# A minibinder against a gammaproteobacterial acyl carrier protein

The target was an acyl carrier protein from Gammaproteobacteria, a member of the family of small proteins that hold growing acyl chains during biosynthesis.

Target sequence: MNKNEIITNIKEKIIFEDLELSEWGHELSDIKDDTLLLSEEGLALDSVDVLDIFVGIQKEYGIDLGTITKELMEKHCQSPLTLAELVIDKCGVS

Starting sequence of the 65-residue binder: SVEERFRRIIRRNGPGSKARLIIRAIAREDFSDEEFREVYELFSRYYPLLSYEDVREAVEKYRRR

Co-folded model of the target and the binder:
């Protein structure tokens, strides 16, 4: 599975569909690979959304991120790109 | 009681559910500010990584719709 496929799946399934962003007025096209997830300039997701993203990633890719700390969330949940890089690292493809 | 109402929320949504679903259910209840302190204590047993401020902010966000 290549990096672009992972990014697309994260944007479409893990973020847009699983967080139900259409209910918040977003469209899938609003999410680019480098869209800031937490910033008000991007999607302005909150800590609850971020926790749900990591749960979705663990289920989708069968990985165990261990204890999901605030540091982990802030480091890796910057954009769909950084989340995809985390997936690649944990799946041993890095 | 607050505990009984919270346990009902957990049963309906499941303790393994995404935190967002539990918080949405909490927001639909009319817990007072005083009751919410107890709600957070119970919630934190299932989702210990989310602080009181995280949960309160999210509940208020859902209540504003």
């Amino acid at each position: 599975m290549n990096k672009n496929e992972i990014i697309t799946n994260i944007k479409e399934k893990i973020i847009f569909e699983d967080l139900e962003l259409s209910e918040w007025g977003h469209e899938l096209s609003d999410i680019k690979d480098d869209t800031l997830l937490l910033s008000e300039e991007g999607l302005a997701l909150d800590s609850v959304d971020v926790l749900d993203i990591f749960v979705g990633i663990q289920k989708e890719y069968g990985i165990d991120l261990g204890t999901i700390t605030k540091e982990l969330m802030e480091k890796h949940c910057q954009s769909p790109l950084t989340l995809a890089e985390l997936v690649i690292d944990k799946c041993g493809v890095s | 009681s607050v505990e009984e109402r919270f346990r009902r929320i957990i049963r309906r949504n499941g303790p393994g559910s995404k935190a967002r679903l539990i918080i949405r259910a909490i927001a639909r209840e009319d817990f007072s500010d005083e009751e919410f302190r107890e709600v957070y204590e119970l919630f934190s047993r299932y989702y210990p990584l989310l602080s009181y401020e995280d949960v309160r902010e999210a509940v208020e966000k859902y209540r504003r719709r």

The site took in the target's D18 to W24, the stretch from A44 to D52, and residues around K70. It mixed acidic side chains with nonpolar ones such as L19, V48 and L51. Every structure and binding effect described here was computed, and none was measured.

Each trial made substitutions in the best binder so far, called the reference. The first reference was the starting design, which could not be placed on the target with confidence.

## Binder helices 2 and 4 and adjoining loops

Trial 1 incorporated I23A/A58V, which was predicted to reduce affinity. The pair shortened a nonpolar side chain in helix 2 and added a branched one to helix 4. Neither design docked reliably, so contacts could not explain the drop, and the reference was kept.

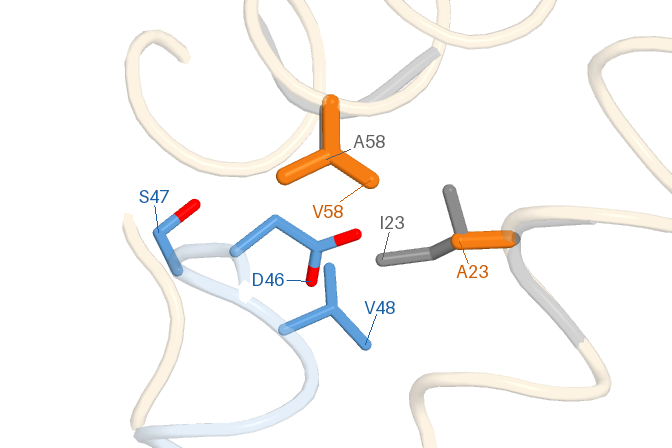
I23A/A58V near target D46, S47 and V48, with the old binder laid onto the new pose, old side chains in gray, new ones in orange and target residues in blue. Only one of the repeated predictions is pictured each time, with dashes for its possible hydrogen bonds; the text follows the consensus of the predictions, so the two can differ.

In trial 2, following K18P/D54E, predicted affinity was maintained. Proline removed a positive charge from the loop before helix 2, while glutamate lengthened an acidic side chain in helix 4. The binding mode remained uncertain, and the pair was not carried forward.

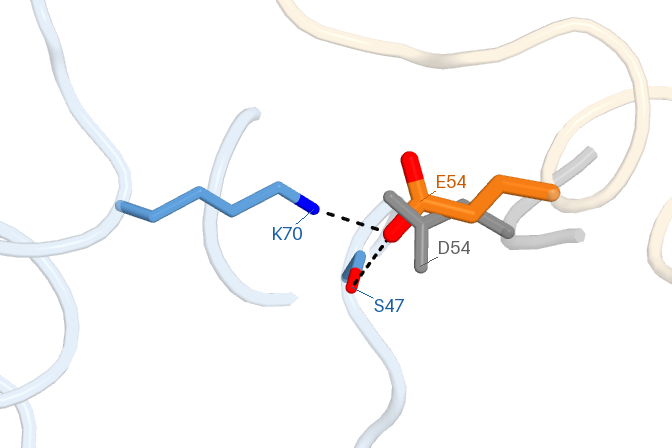
D54E with target S47 and K70.

For the A19F/L50E variant of trial 3, the computed verdict was an impaired binder. It put an aromatic ring in helix 2 and a negative charge in the loop before helix 4. An extra carboxylate might be unwelcome on an acidic target, but there was no dependable pose to support that, and both changes were dropped.

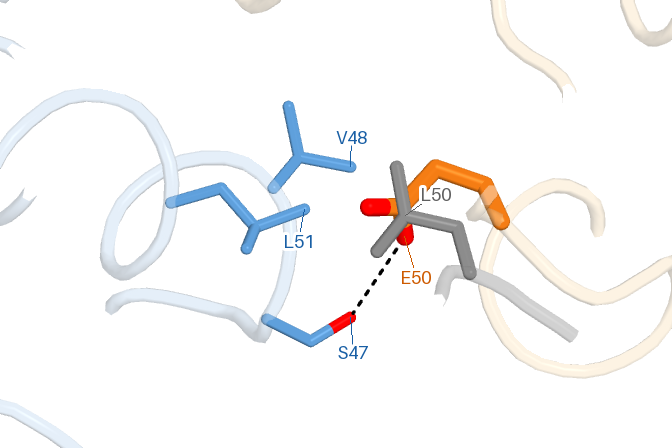
L50E with target S47, V48 and L51.

## The binder loop before helix 4

In trial 4, L49D was expected to leave binding unchanged. Exchanging a nonpolar loop residue for an acid is a large chemical step, but neither residue had a defined place on the target, so the tie said little about the position. Leucine stayed.

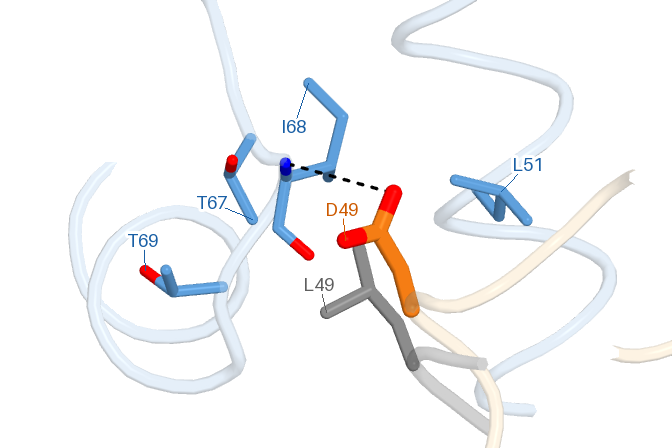
L49D with target L51, T67, I68 and T69.

Once L50H/Y62F was made in trial 5, the modelled binder gripped the target more loosely than the reference did. The loop gained a polar ring and helix 4 lost a hydroxyl. With the complex still unresolved, neither could be singled out, and neither was kept.

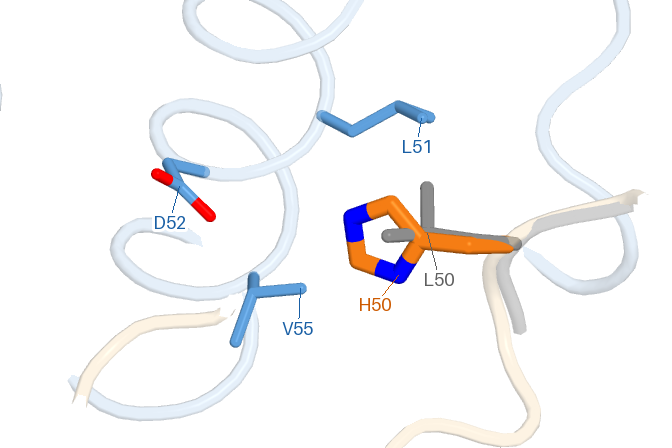
L50H near target L51, D52 and V55, with the old binder laid onto the new pose.

Trial 6, Y47F/L50P, was predicted to be a probable wash. Both substitutions lay in the loop, one removing a hydroxyl and the other restricting the backbone, and both new side chains were nonpolar. No clear docking arrangement emerged, and the reference stood.

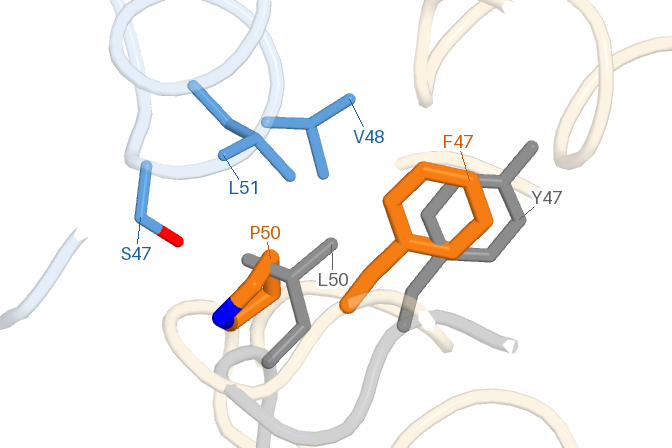
Y47F/L50P with target S47, V48 and L51.

Incorporating L49Y/L50K in trial 7 reduced predicted affinity. Two neighboring leucines gave way to a bulky aromatic and a flexible cation. The contacts were too uncertain to interpret, but adding positive charge against an acidic target was not enough in this pairing, which was discarded.

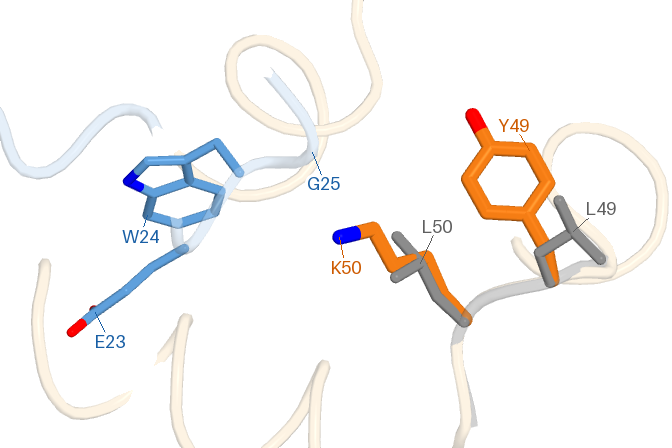
L49Y/L50K near target E23, W24 and G25, with the old binder laid onto the new pose.

Following L50F alone in trial 8, computed affinity decreased relative to the reference. Phenylalanine kept the loop position nonpolar, so size or shape may have mattered here as well as polarity. No trustworthy pose was available to check this, and binder L50 was retained.

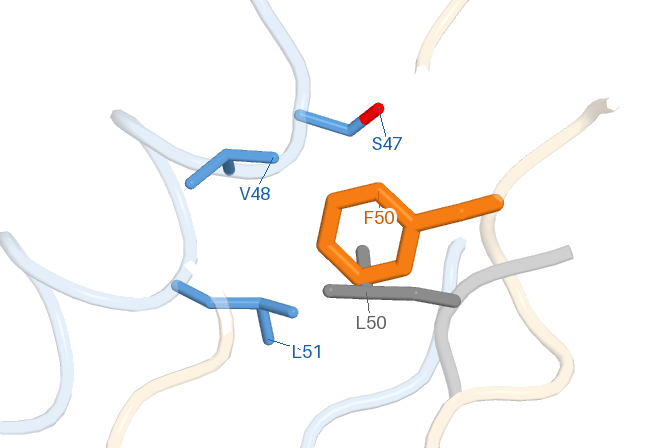
L50F with target S47, V48 and L51.

## The start of binder helix 2

The predicted verdict on trial 9, A19N/R20Y, was an impaired binder. Asparagine favors helices less than alanine does, and tyrosine removed a positive charge. Either could have been costly, but the models located no reliable contacts, and the pair was set aside.

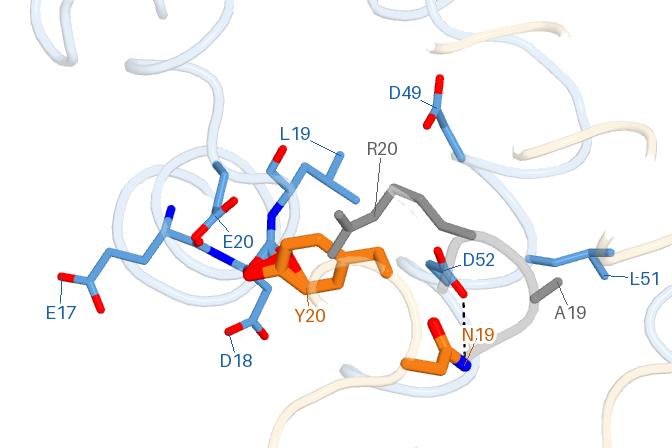
A19N/R20Y with target D18, L19, E20, D49 and D52.

In trial 10, A19W was expected to weaken binding. It placed the largest side chain where helix 2 had carried only a methyl group. The binder's position on the target stayed unsettled, leaving the loss unexplained, and alanine was kept.

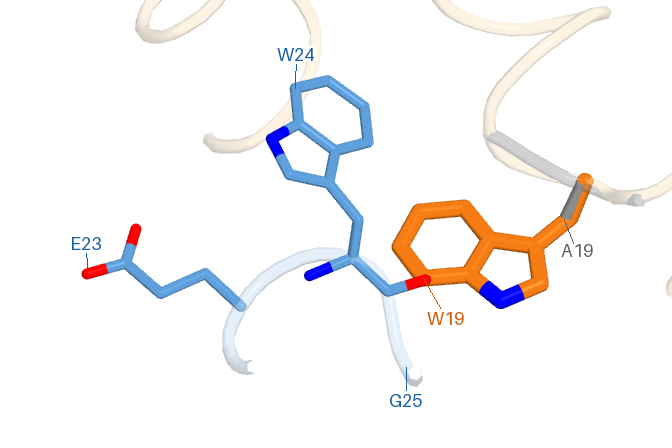
A19W near target E23, W24 and G25, with the old binder laid onto the new pose.

With A19Y/R65L in trial 11, the binder was predicted to grip about as tightly as the reference. This put another aromatic in helix 2 and made the last residue nonpolar. Tyrosine may have been tolerated, or its cost offset by the leucine; without a credible complex the two readings could not be separated. The starting design remained the reference.

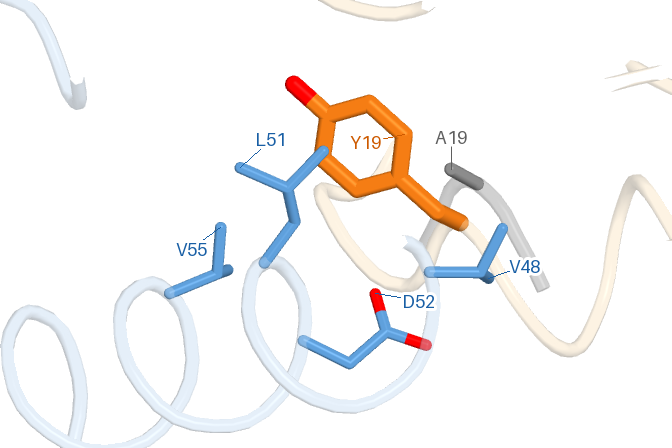
A19Y with target V48, L51, D52 and V55.

## Binder helix 4 and its flanking loops

Trial 12, L49V/K61R, was computed to be a probable improvement, and a large one. Where the reference had no settled pose, this variant had one. Binder V49, in the loop, rested against target L51, I68, T69 and K70. Binder R61, in helix 4, lay against target W24 and formed salt bridges with target D46 and D49.

Arginine's flat, charged end can span carboxylates and lie along an aromatic ring more readily than lysine's, while the compact valine plausibly suited the patch around target L51. Neither was tested alone, so they shared the credit. The variant became the reference.

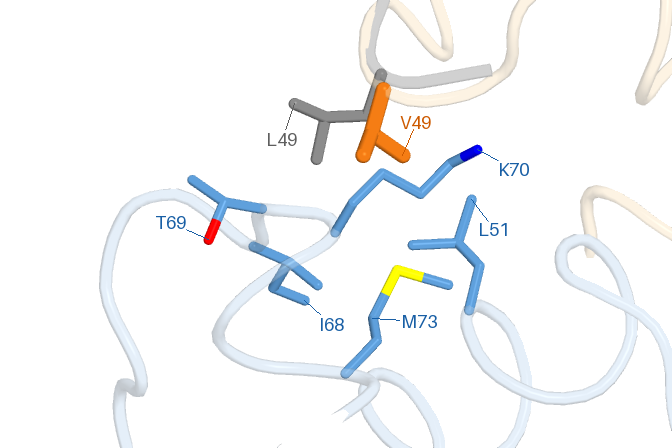
L49V with target L51, I68, T69, K70 and M73.

Incorporating A58S/R65Q in trial 13 greatly boosted predicted affinity. Binder A58 in helix 4 had only grazed target D46 and V48, whereas serine hydrogen-bonded to the former and packed against the latter. At the binder's C-terminus, glutamine preserved arginine's contact with target W24 and added a hydrogen bond to the backbone of target E23.

Elsewhere, binder D54 gained a hydrogen bond to target S47, and binder R20 lost a salt bridge to target D52 while coming to rest on target E20. Well-placed neutral hydrogen bonding probably helped, though the gain could not be divided between the substitutions. Both were carried forward.

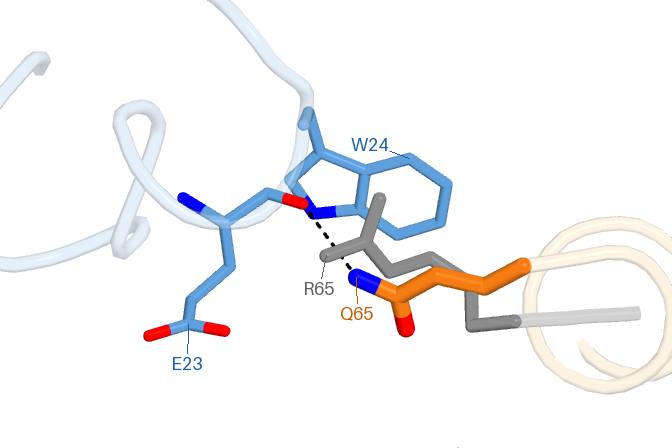
R65Q with target E23 and W24.

## Binder helices 2 and 4 around target V48

Following I23V in trial 14, predicted affinity increased. Both the old and the new residue in helix 2 packed against target V48, so the contacts alone did not explain the gain. Valine, one carbon smaller, may have fitted more comfortably while still offering a branched nonpolar surface. This single substitution entered the reference.

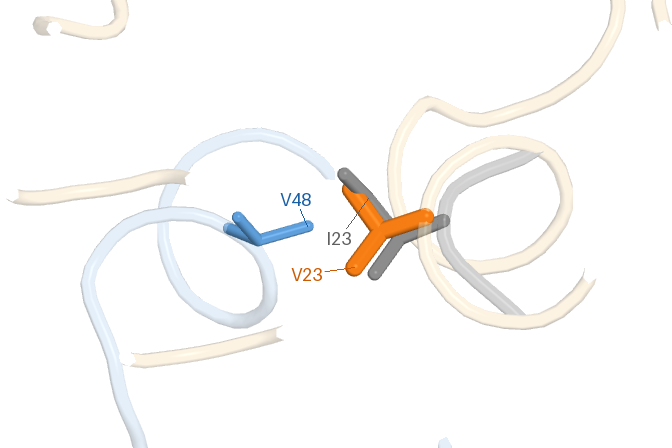
I23V with target V48.

For V49G/S58I in trial 15, the computed verdict was a severely impaired binder, and the pose was no longer reliable. Glycine removed the loop side chain that had touched target L51 and T69. Isoleucine replaced the helix 4 hydroxyl that had bonded to target D46 with nonpolar bulk. Either loss could have unseated the binder, and both substitutions were rejected.

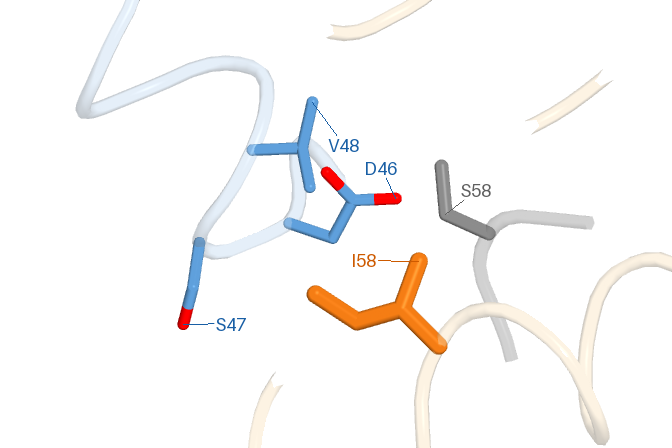
S58I with target D46, S47 and V48.

## The binder face along the target's acidic residues

In trial 16, R20K/R61P was expected to weaken binding greatly. Binder R20 in helix 2 had hydrogen-bonded to the backbone of target D18, packed against target L19 and E20, and formed a salt bridge with that glutamate. Lysine kept the backbone hydrogen bond to target D52 but turned toward target D46, V48 and D49. Proline in helix 4 still touched target W24 but could not replace binder R61's salt bridges to target D46 and D49.

Binder Q65 also lost its hold on target E23 and W24, perhaps because proline disturbed the helix. New contacts from binder K18 and R24, to target D18 and E23 respectively, did not compensate. The reference was unchanged.

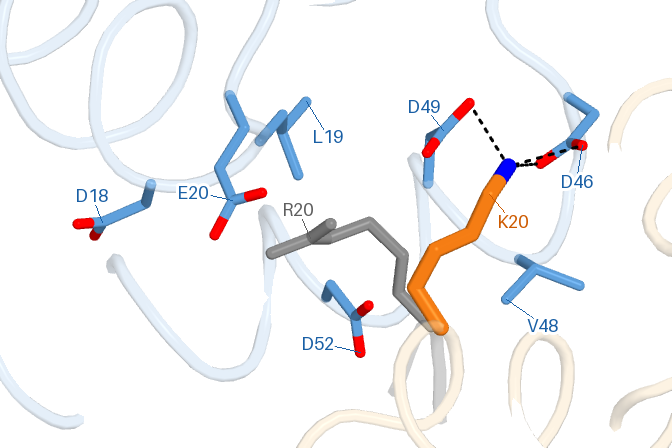
R20K with target D18, L19, E20, D46, V48, D49 and D52.

Once K18P/R24K was made in trial 17, the modelled binder gripped more tightly than the reference. Binder K18, in the loop, had formed a salt bridge with target D18 and leaned on target D52; proline merely brushed the latter. In helix 2, binder R24 had paired with target E20, whereas lysine reached both that residue and target E23.

The wider charge pairing may have helped, as may a stiffer loop. K18P had appeared in the neutral trial 2, but with another partner and no defined pose, so its own contribution remained unknown. Both substitutions were kept.

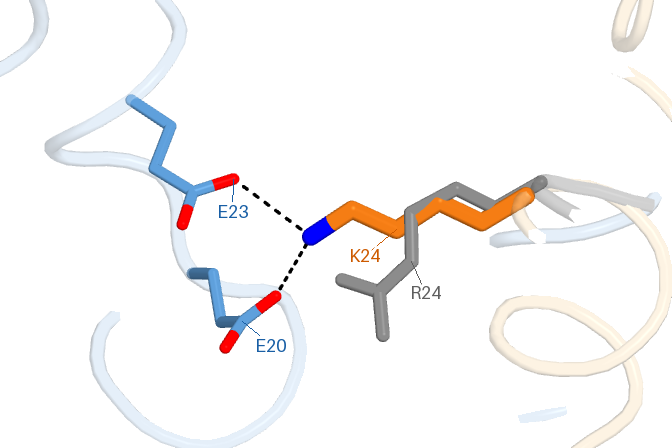
R24K with target E20 and E23.

Trial 18, S58V/R61Y, was predicted to be a probable impairment, and a large one. In helix 4, valine lost serine's hydrogen bond to target D46 and made only glancing contact with it and with target V48. Tyrosine found no stable partner, giving up arginine's salt bridges and its packing on target W24.

Binder R20 left target D18, L19 and E20 for the vacated D46 and D49, and binder V49 picked up target I68. As in trial 16, moving position 20 onto those aspartates apparently could not make up for the missing R61. The pair was not adopted.

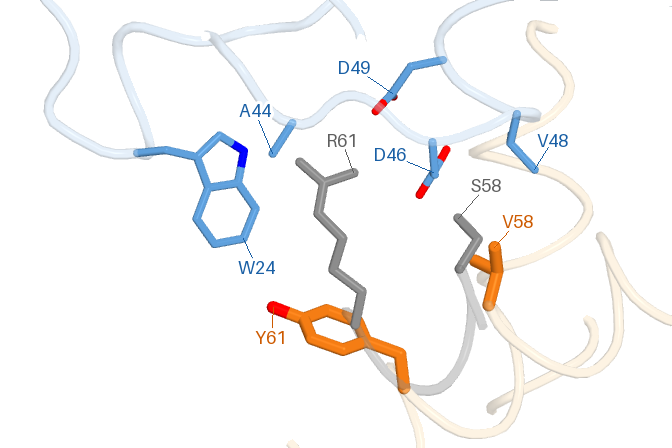
S58V/R61Y with target W24, A44, D46, V48 and D49.

## The interface as a whole

The best design came from trial 17 and carried K18P/I23V/R24K/L49V/A58S/K61R/R65Q. Its predicted binding was far better than that of the start, and its interface was modelled with confidence.

Final sequence: SVEERFRRIIRRNGPGSPARLIVKAIAREDFSDEEFREVYELFSRYYPVLSYEDVRESVERYRRQ

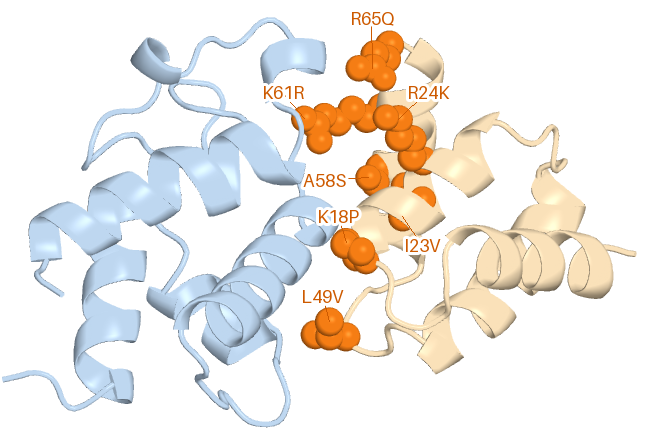
The final complex, with the target in pale blue, the binder in pale orange and side chains that differ from the start as orange spheres.

The predictions favored positive charges placed for particular target acids: binder R61 for target D46 and D49, binder R20 for target E20, and binder K24 for target E20 and E23. Target W24 was covered by binder R61, Y62 and Q65. Small or neutral hydrogen-bonding groups also featured, with binder S58 reaching target D46, binder Q65 reaching the backbone of target E23, and the backbone of binder A19 and R20 meeting target D52. Binder D54 engaged target S47 and K70.

Around target V48 and L51, the models favored moderately sized aliphatic side chains at binder V23, V49 and L50, with binder Y47 alongside. They argued against tryptophan at binder position 19 and phenylalanine at 50, each predicted to weaken binding on its own. On the less direct evidence of paired substitutions, they also disfavored charged residues at 50, glycine at 49, branched nonpolar residues at 58, and replacing the arginines at 20 and 61.